A binder for this site has to cover greasy valine, isoleucine and leucine side chains on a few short strands while accommodating the lysine, arginines and acidic residues among them. Burying hydrocarbon is generally favorable, but burying a charge without a partner is costly, and here the two lie side by side.

The target is a ferrous iron transporter FeoA-like domain-containing protein from Acidobacteriota: MALSQLEIGKVGVVSTLDLPDDVQHHLMHMGFVPEARVIALRRAPAGDPTVYAIDGLEIALRRDTACSIHIRRASDDLEGQP

The starting binder is an antibody Fv: VH: QVQLVQSGAEVKKPGSSVKVSCKASGGSISVDFYSWVRQAPGQGLEWMGWIVAAVNYKNYAQKFQGRVIITADESSNTAYMELNSLKSEDTAVYYCAKLERDDDDDDGYDYPIPLGIWGQGTMVTVSS VL: DIVLTQTPLSLPVSLGDQASISCRSSQSLLDSDGITYLHWYLQKPGQSPKLLIYKVSNRASGVPDRFSGSGSGTDFTLKISRVEAEDLGVYFCSQTDVDPRITFGAGTKLELK

All structures and outcomes here come from computation, and none has been measured. Numbering runs sequentially along each chain rather than by an antibody scheme. Binder residues are marked VH or VL, and unmarked residues belong to the target.

The first variant combines VH Ser28 to Val, VH Gly108 to Glu and VL Val98 to Leu, and is predicted to weaken the association relative to the starting design. VH Val28 settles against Leu78, and VL Leu98 trades side-chain packing on Arg42 for a backbone hydrogen bond. In CDR-H3, however, VH Glu108 loses the glycine's backbone hydrogen bond with Ile8, perhaps because the loop needs glycine's flexibility to make it.

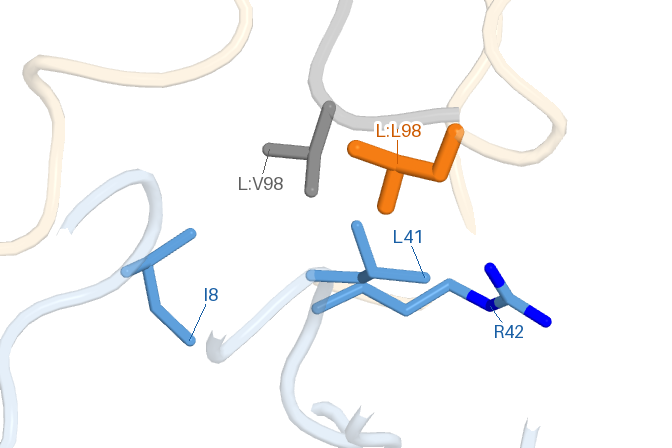
VL Val98 to Leu beside Ile8, Leu41 and Arg42, with the old side chain gray, the new one orange and target residues blue. Each close-up shows one of several predicted models, with close polar atoms joined by dashes; a bond that most other predictions lack is treated as absent in the text.

With VH Ser28 to Gly, VH Val55 to Ala and VH Tyr111 to Phe, the prediction is a large loss of affinity. VH Val55, in CDR-H2, lies across Arg37, Val38 and Ile39. The smaller alanine touches Val11 and Ile39 instead, and neighboring VH Ala54 leaves Arg37. VH Phe111 adds Gly9 and Leu41 to its Ile8 contact, and position 28 only gives up glancing contacts, so the loosened CDR-H2 is the likeliest cause.

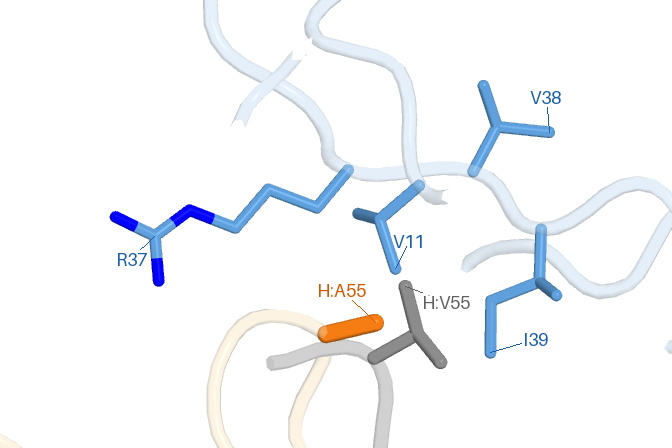
VH Val55 to Ala, with Val11, Arg37, Val38 and Ile39.

The model suggests that VH Val55 to Ile, VH Tyr57 to Leu and VH Tyr111 to Ser leave affinity far lower than before. No reliable complex emerges, so there are no new contacts to inspect. Three packing residues change at once, including the tyrosines resting on Leu41 and Ile8, and none can be singled out.

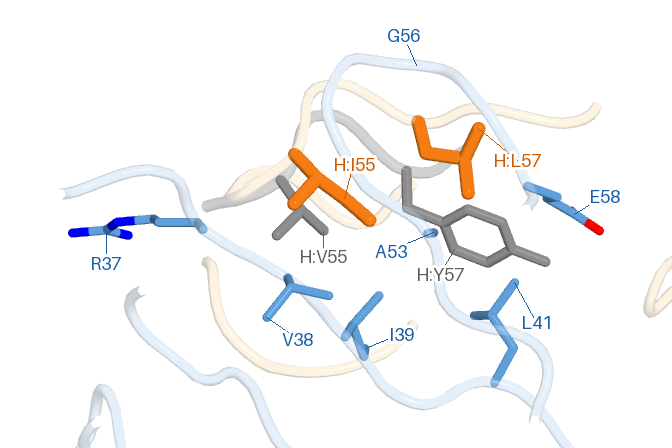
VH Val55 to Ile and VH Tyr57 to Leu, with the target's Arg37 to Ile39, Leu41, Ala53, Gly56 and Glu58.

The form carrying VH Gly27 to Arg and VH Tyr57 to Phe is expected to grip the target less tightly. The phenylalanine keeps the tyrosine's contacts with Leu41, Ala53 and Glu58, and position 27 stays clear of the target. The contacts do not explain the loss.

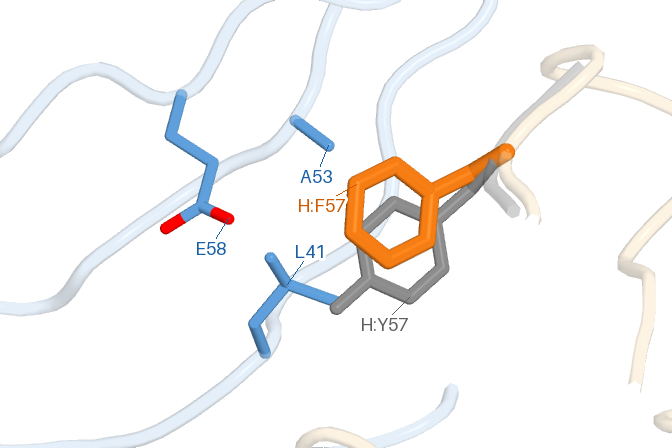
VH Tyr57 to Phe, with Leu41, Ala53 and Glu58.

VH Tyr57 to Phe, now with VH Tyr109 to Glu and VH Asp110 to Tyr, is predicted to leave the binder less able to bind. VH Phe57 adds Gly56 and VH Tyr110 reaches Lys10, but VH Glu109 gives up both packing on Ile8 and a hydrogen bond to Arg43. That loss may matter in this setting, although the phenylalanine, shared with the previous variant, is also a suspect.

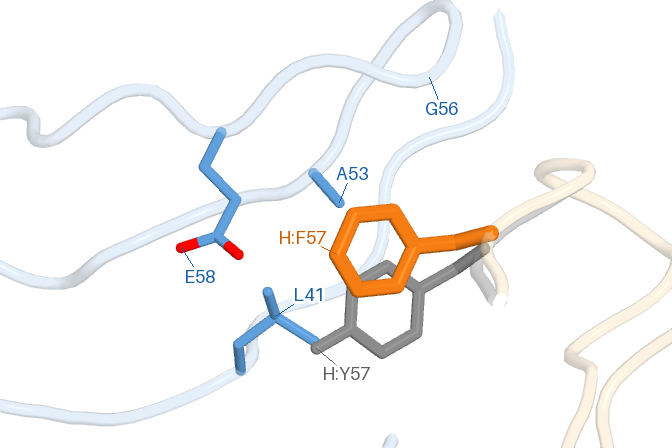
VH Tyr57 to Phe, with Leu41, Ala53, Gly56 and Glu58.

A variant with VH Val31 to Asn and VL Asp31 to Gly probably binds better, by prediction, and becomes the best design so far. The asparagine, in CDR-H1, keeps the valine's contact with Val11 but drops Leu78, while the VL position has no lasting contact before or after. Removing a charge or freeing CDR-L1 might help indirectly, but the contacts offer no explanation.

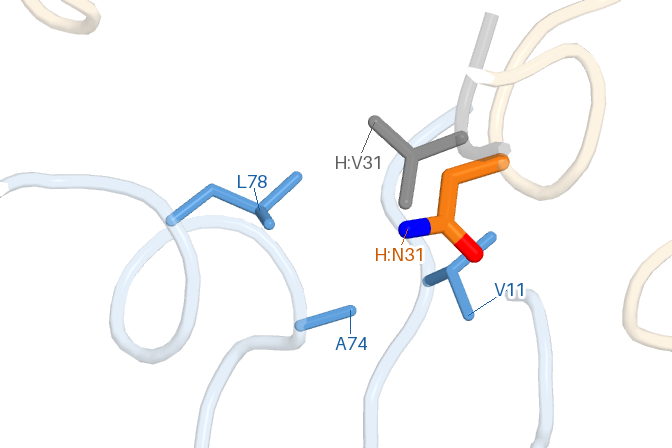
VH Val31 to Asn, with Val11, Ala74 and Leu78.

Together, VH Tyr57 to Leu, VH Arg101 to His and VL Pro100 to His strengthen the modelled association, and all three are carried forward. VH Arg101 donated a hydrogen bond to the Gly9 backbone but held its positive charge near Lys10. The largely neutral histidine packs against both, plausibly easing repulsion. VH Leu57 keeps Leu41 and exchanges Ala53 and Glu58 for Gly56.

In CDR-L3, VL His100 forms a hydrogen bond to the Leu41 backbone, where proline made no contact, and VL Asp99 gains a salt bridge with Arg42. VH Tyr109 also packs against Arg43, and VH Pro112 against Ile8. The credit cannot be divided, but leucine at VH 57 is evidently compatible with a good predicted fit.

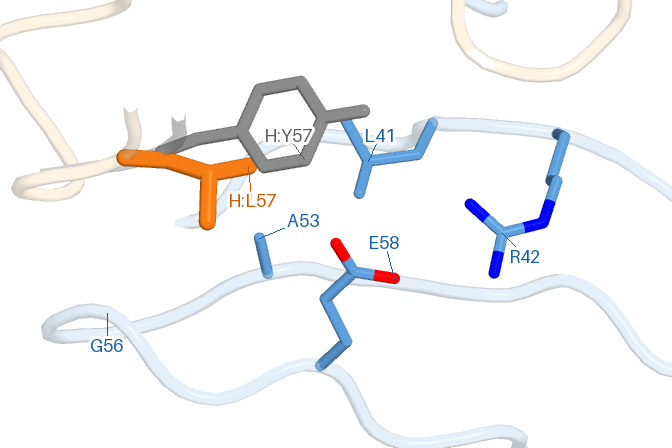
VH Tyr57 to Leu, with Leu41, Arg42, Ala53, Gly56 and Glu58.

For VH His101 to Phe, VH Tyr111 to Phe and VL Asp99 to Ile, the computed result is an affinity loss against the best design so far. VL Ile99 can only lean on Arg42, so the salt bridge disappears. VH Phe101 keeps Lys10 but loses Gly9, and although VH Phe111 adds Arg42, the new contacts of VH Tyr109 and VH Pro112 vanish. Hydrocarbon seems a poor substitute for polar groups beside these charged residues.

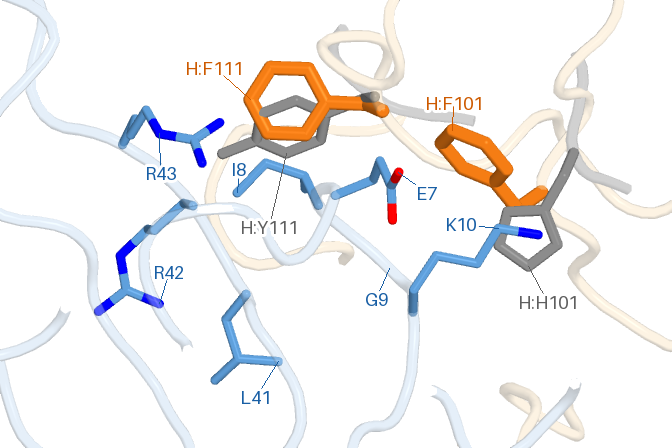
VH His101 to Phe and VH Tyr111 to Phe, with the target's Glu7 to Lys10 and Leu41 to Arg43.

According to the model, VH Val52 to Lys with VH Tyr111 to Arg leaves affinity much lower, with no dependable binding arrangement. The original residues rest on Ile39 and Ile8, respectively. Each replacement puts a long, positively charged side chain where there was contact with an isoleucine, so either could be responsible.

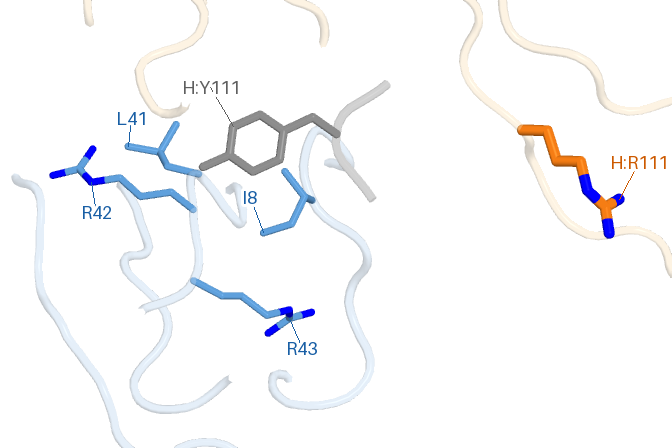
VH Tyr111 to Arg laid onto the earlier design's pose, with Ile8, Leu41, Arg42 and Arg43.

The form with VH Tyr34 to Ile, VH Tyr109 to Asp and VH Tyr111 to Arg is expected to grip more tightly, and is now the best design so far. None of the new residues holds a steady target contact. The tyrosine contacts with Arg43 and Ile8 go, as do those of VH His101 with Gly9 and VH Pro112 with Ile8, while VH Leu57 gains Ala53. This hardly accounts for the improvement. Since arginine is tolerated at VH 111 here, VH Lys52 becomes the likelier problem in the preceding variant.

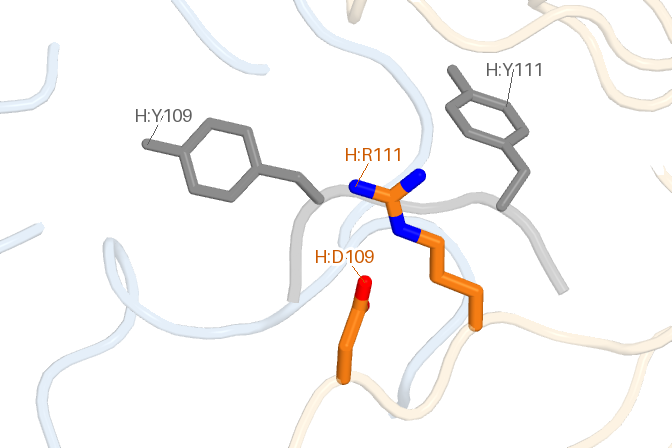
VH Tyr109 to Asp and VH Tyr111 to Arg, with the old binder laid onto the new pose and no target residue near enough to draw.

VH Asn31 to Leu with VH His101 to Gln is predicted to leave the binder about as able to bind, and is not adopted. The leucine extends from Val11 to Ala74, Ser75 and Leu78. Meanwhile the glutamine only brushes Lys10, losing the histidine's packing and hydrogen bond, and VH Val55 loses a backbone hydrogen bond it had acquired with Gly56. Gains and losses may cancel.

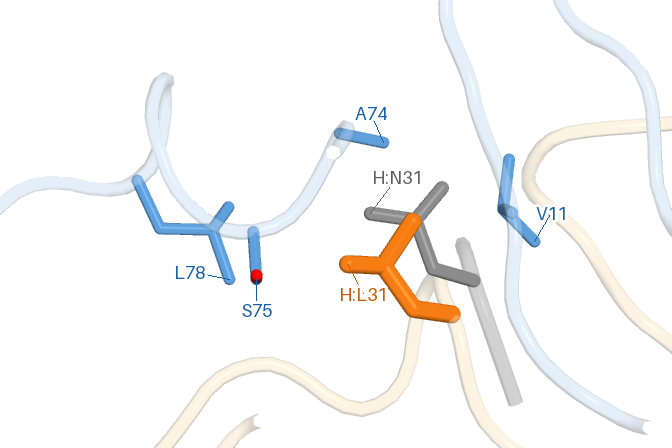
VH Asn31 to Leu, with Val11, Ala74, Ser75 and Leu78.

A variant with VH Asp110 to Asn and VL Val98 to Pro probably binds about the same in the model, so the best design so far stands. The asparagine just grazes Ile8, and the proline, like the valine, only skims Leu41 and Arg42. Both positions appear too peripheral for these replacements to matter.

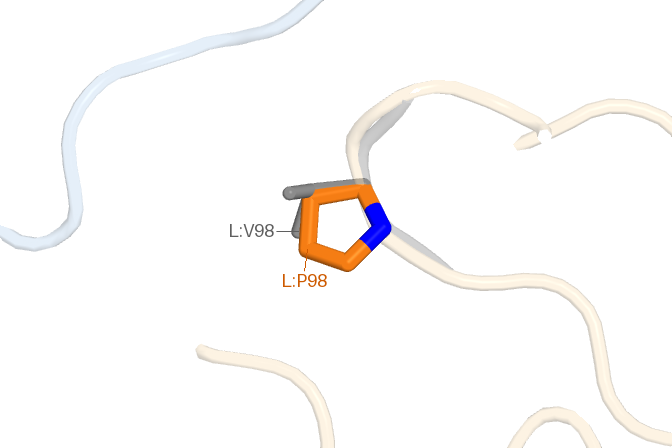
VL Val98 to Pro, with no target residue near enough to draw.

VH Phe33 to Leu, VH Val55 to His and VH Arg111 to Thr sharply weaken the predicted association, and no credible complex forms. VH Arg111 had no steady contact to lose, but VH Phe33 and VH Val55 both cover Ile39. Shrinking one while making the other bulkier and more polar plausibly disrupts that hydrophobic cluster.

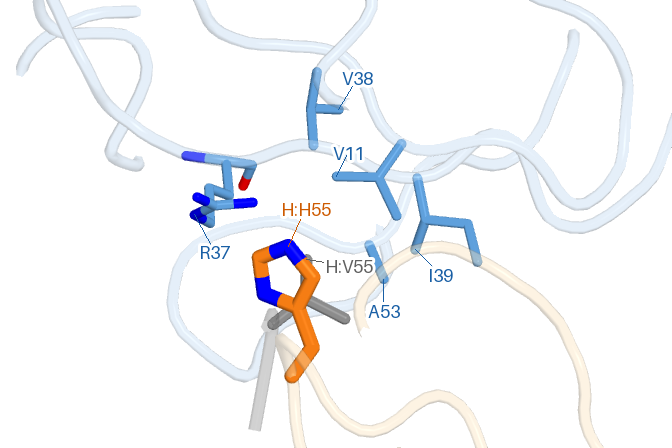
VH Val55 to His, with Val11, Arg37, Val38, Ile39 and Ala53.

Pairing VH Val55 to Ser with VL Asp99 to Ala gives a large predicted affinity loss, again without a trustworthy complex. Serine offers little surface to Arg37, Val38, Ile39 and Ala53, and alanine cannot form the Arg42 salt bridge. Losing that bridge earlier accompanied a smaller decline, which points tentatively to the serine.

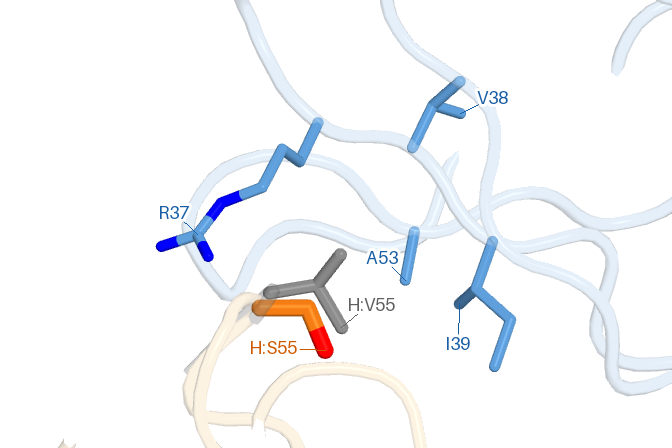
VH Val55 to Ser laid onto the earlier design's pose, with Arg37, Val38, Ile39 and Ala53.

The model puts affinity far lower for VH Ser30 to Thr, VH Val55 to Arg and VL Ser32 to Glu, and cannot place the binder with confidence. VH Ser30 only grazed Arg37, while VL Ser32 rested on Pro45. Arginine at VH 55 would crowd a hydrophobic patch and bring like charge toward Arg37, making it the leading suspect.

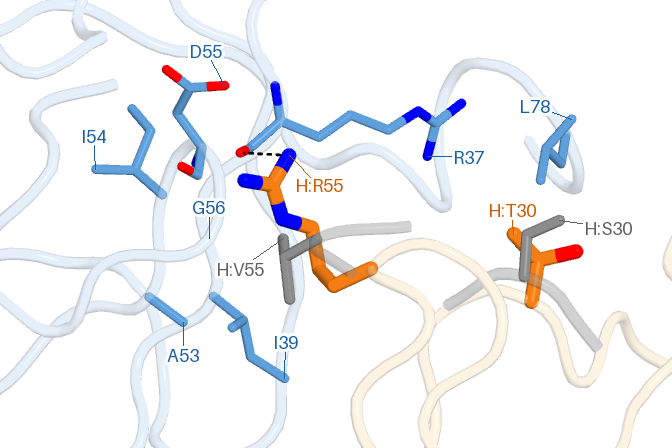
VH Ser30 to Thr and VH Val55 to Arg, with Arg37, Ile39, Ala53 to Gly56 and Leu78.

The best design overall carries VH Asn31, Ile34, Leu57, His101, Asp109 and Arg111, together with VL Gly31 and His100. It has a confidently modelled interface and is predicted to bind far better than the start: VH: QVQLVQSGAEVKKPGSSVKVSCKASGGSISNDFISWVRQAPGQGLEWMGWIVAAVNLKNYAQKFQGRVIITADESSNTAYMELNSLKSEDTAVYYCAKLEHDDDDDDGDDRPIPLGIWGQGTMVTVSS VL: DIVLTQTPLSLPVSLGDQASISCRSSQSLLGSDGITYLHWYLQKPGQSPKLLIYKVSNRASGVPDRFSGSGSGTDFTLKISRVEAEDLGVYFCSQTDVDHRITFGAGTKLELK

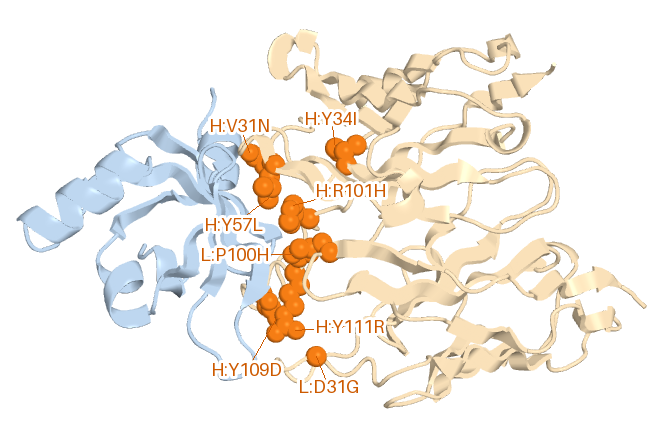
The whole final complex, with the target pale blue, the binder pale orange and side chains that differ from the start as orange spheres.

The predictions favor a close hydrophobic fit over Ile39, supplied by VH Phe33, Val52 and Val55. Valine at VH 55 looks especially important: every variant replacing it, whether with something smaller, larger, polar or charged, fares far worse, though always alongside other replacements. Beside it, leucine at VH 57 suits Leu41, Ala53 and Gly56.

Around this core, the favored design pairs acids with arginines, VH Glu74 with Arg37 and VL Asp99 with Arg42. It also places histidines where they can form hydrogen bonds, VH His101 with Lys10 and VL His100 with the Leu41 backbone. The predictions argue against putting charge on the Ile39 patch, returning a positive side chain to Lys10's side, or trading the Arg42 salt bridge for hydrocarbon. They allow more freedom at VH 31, VH 109 to 111 and VL 98, where extra contact is no guarantee of better predicted binding.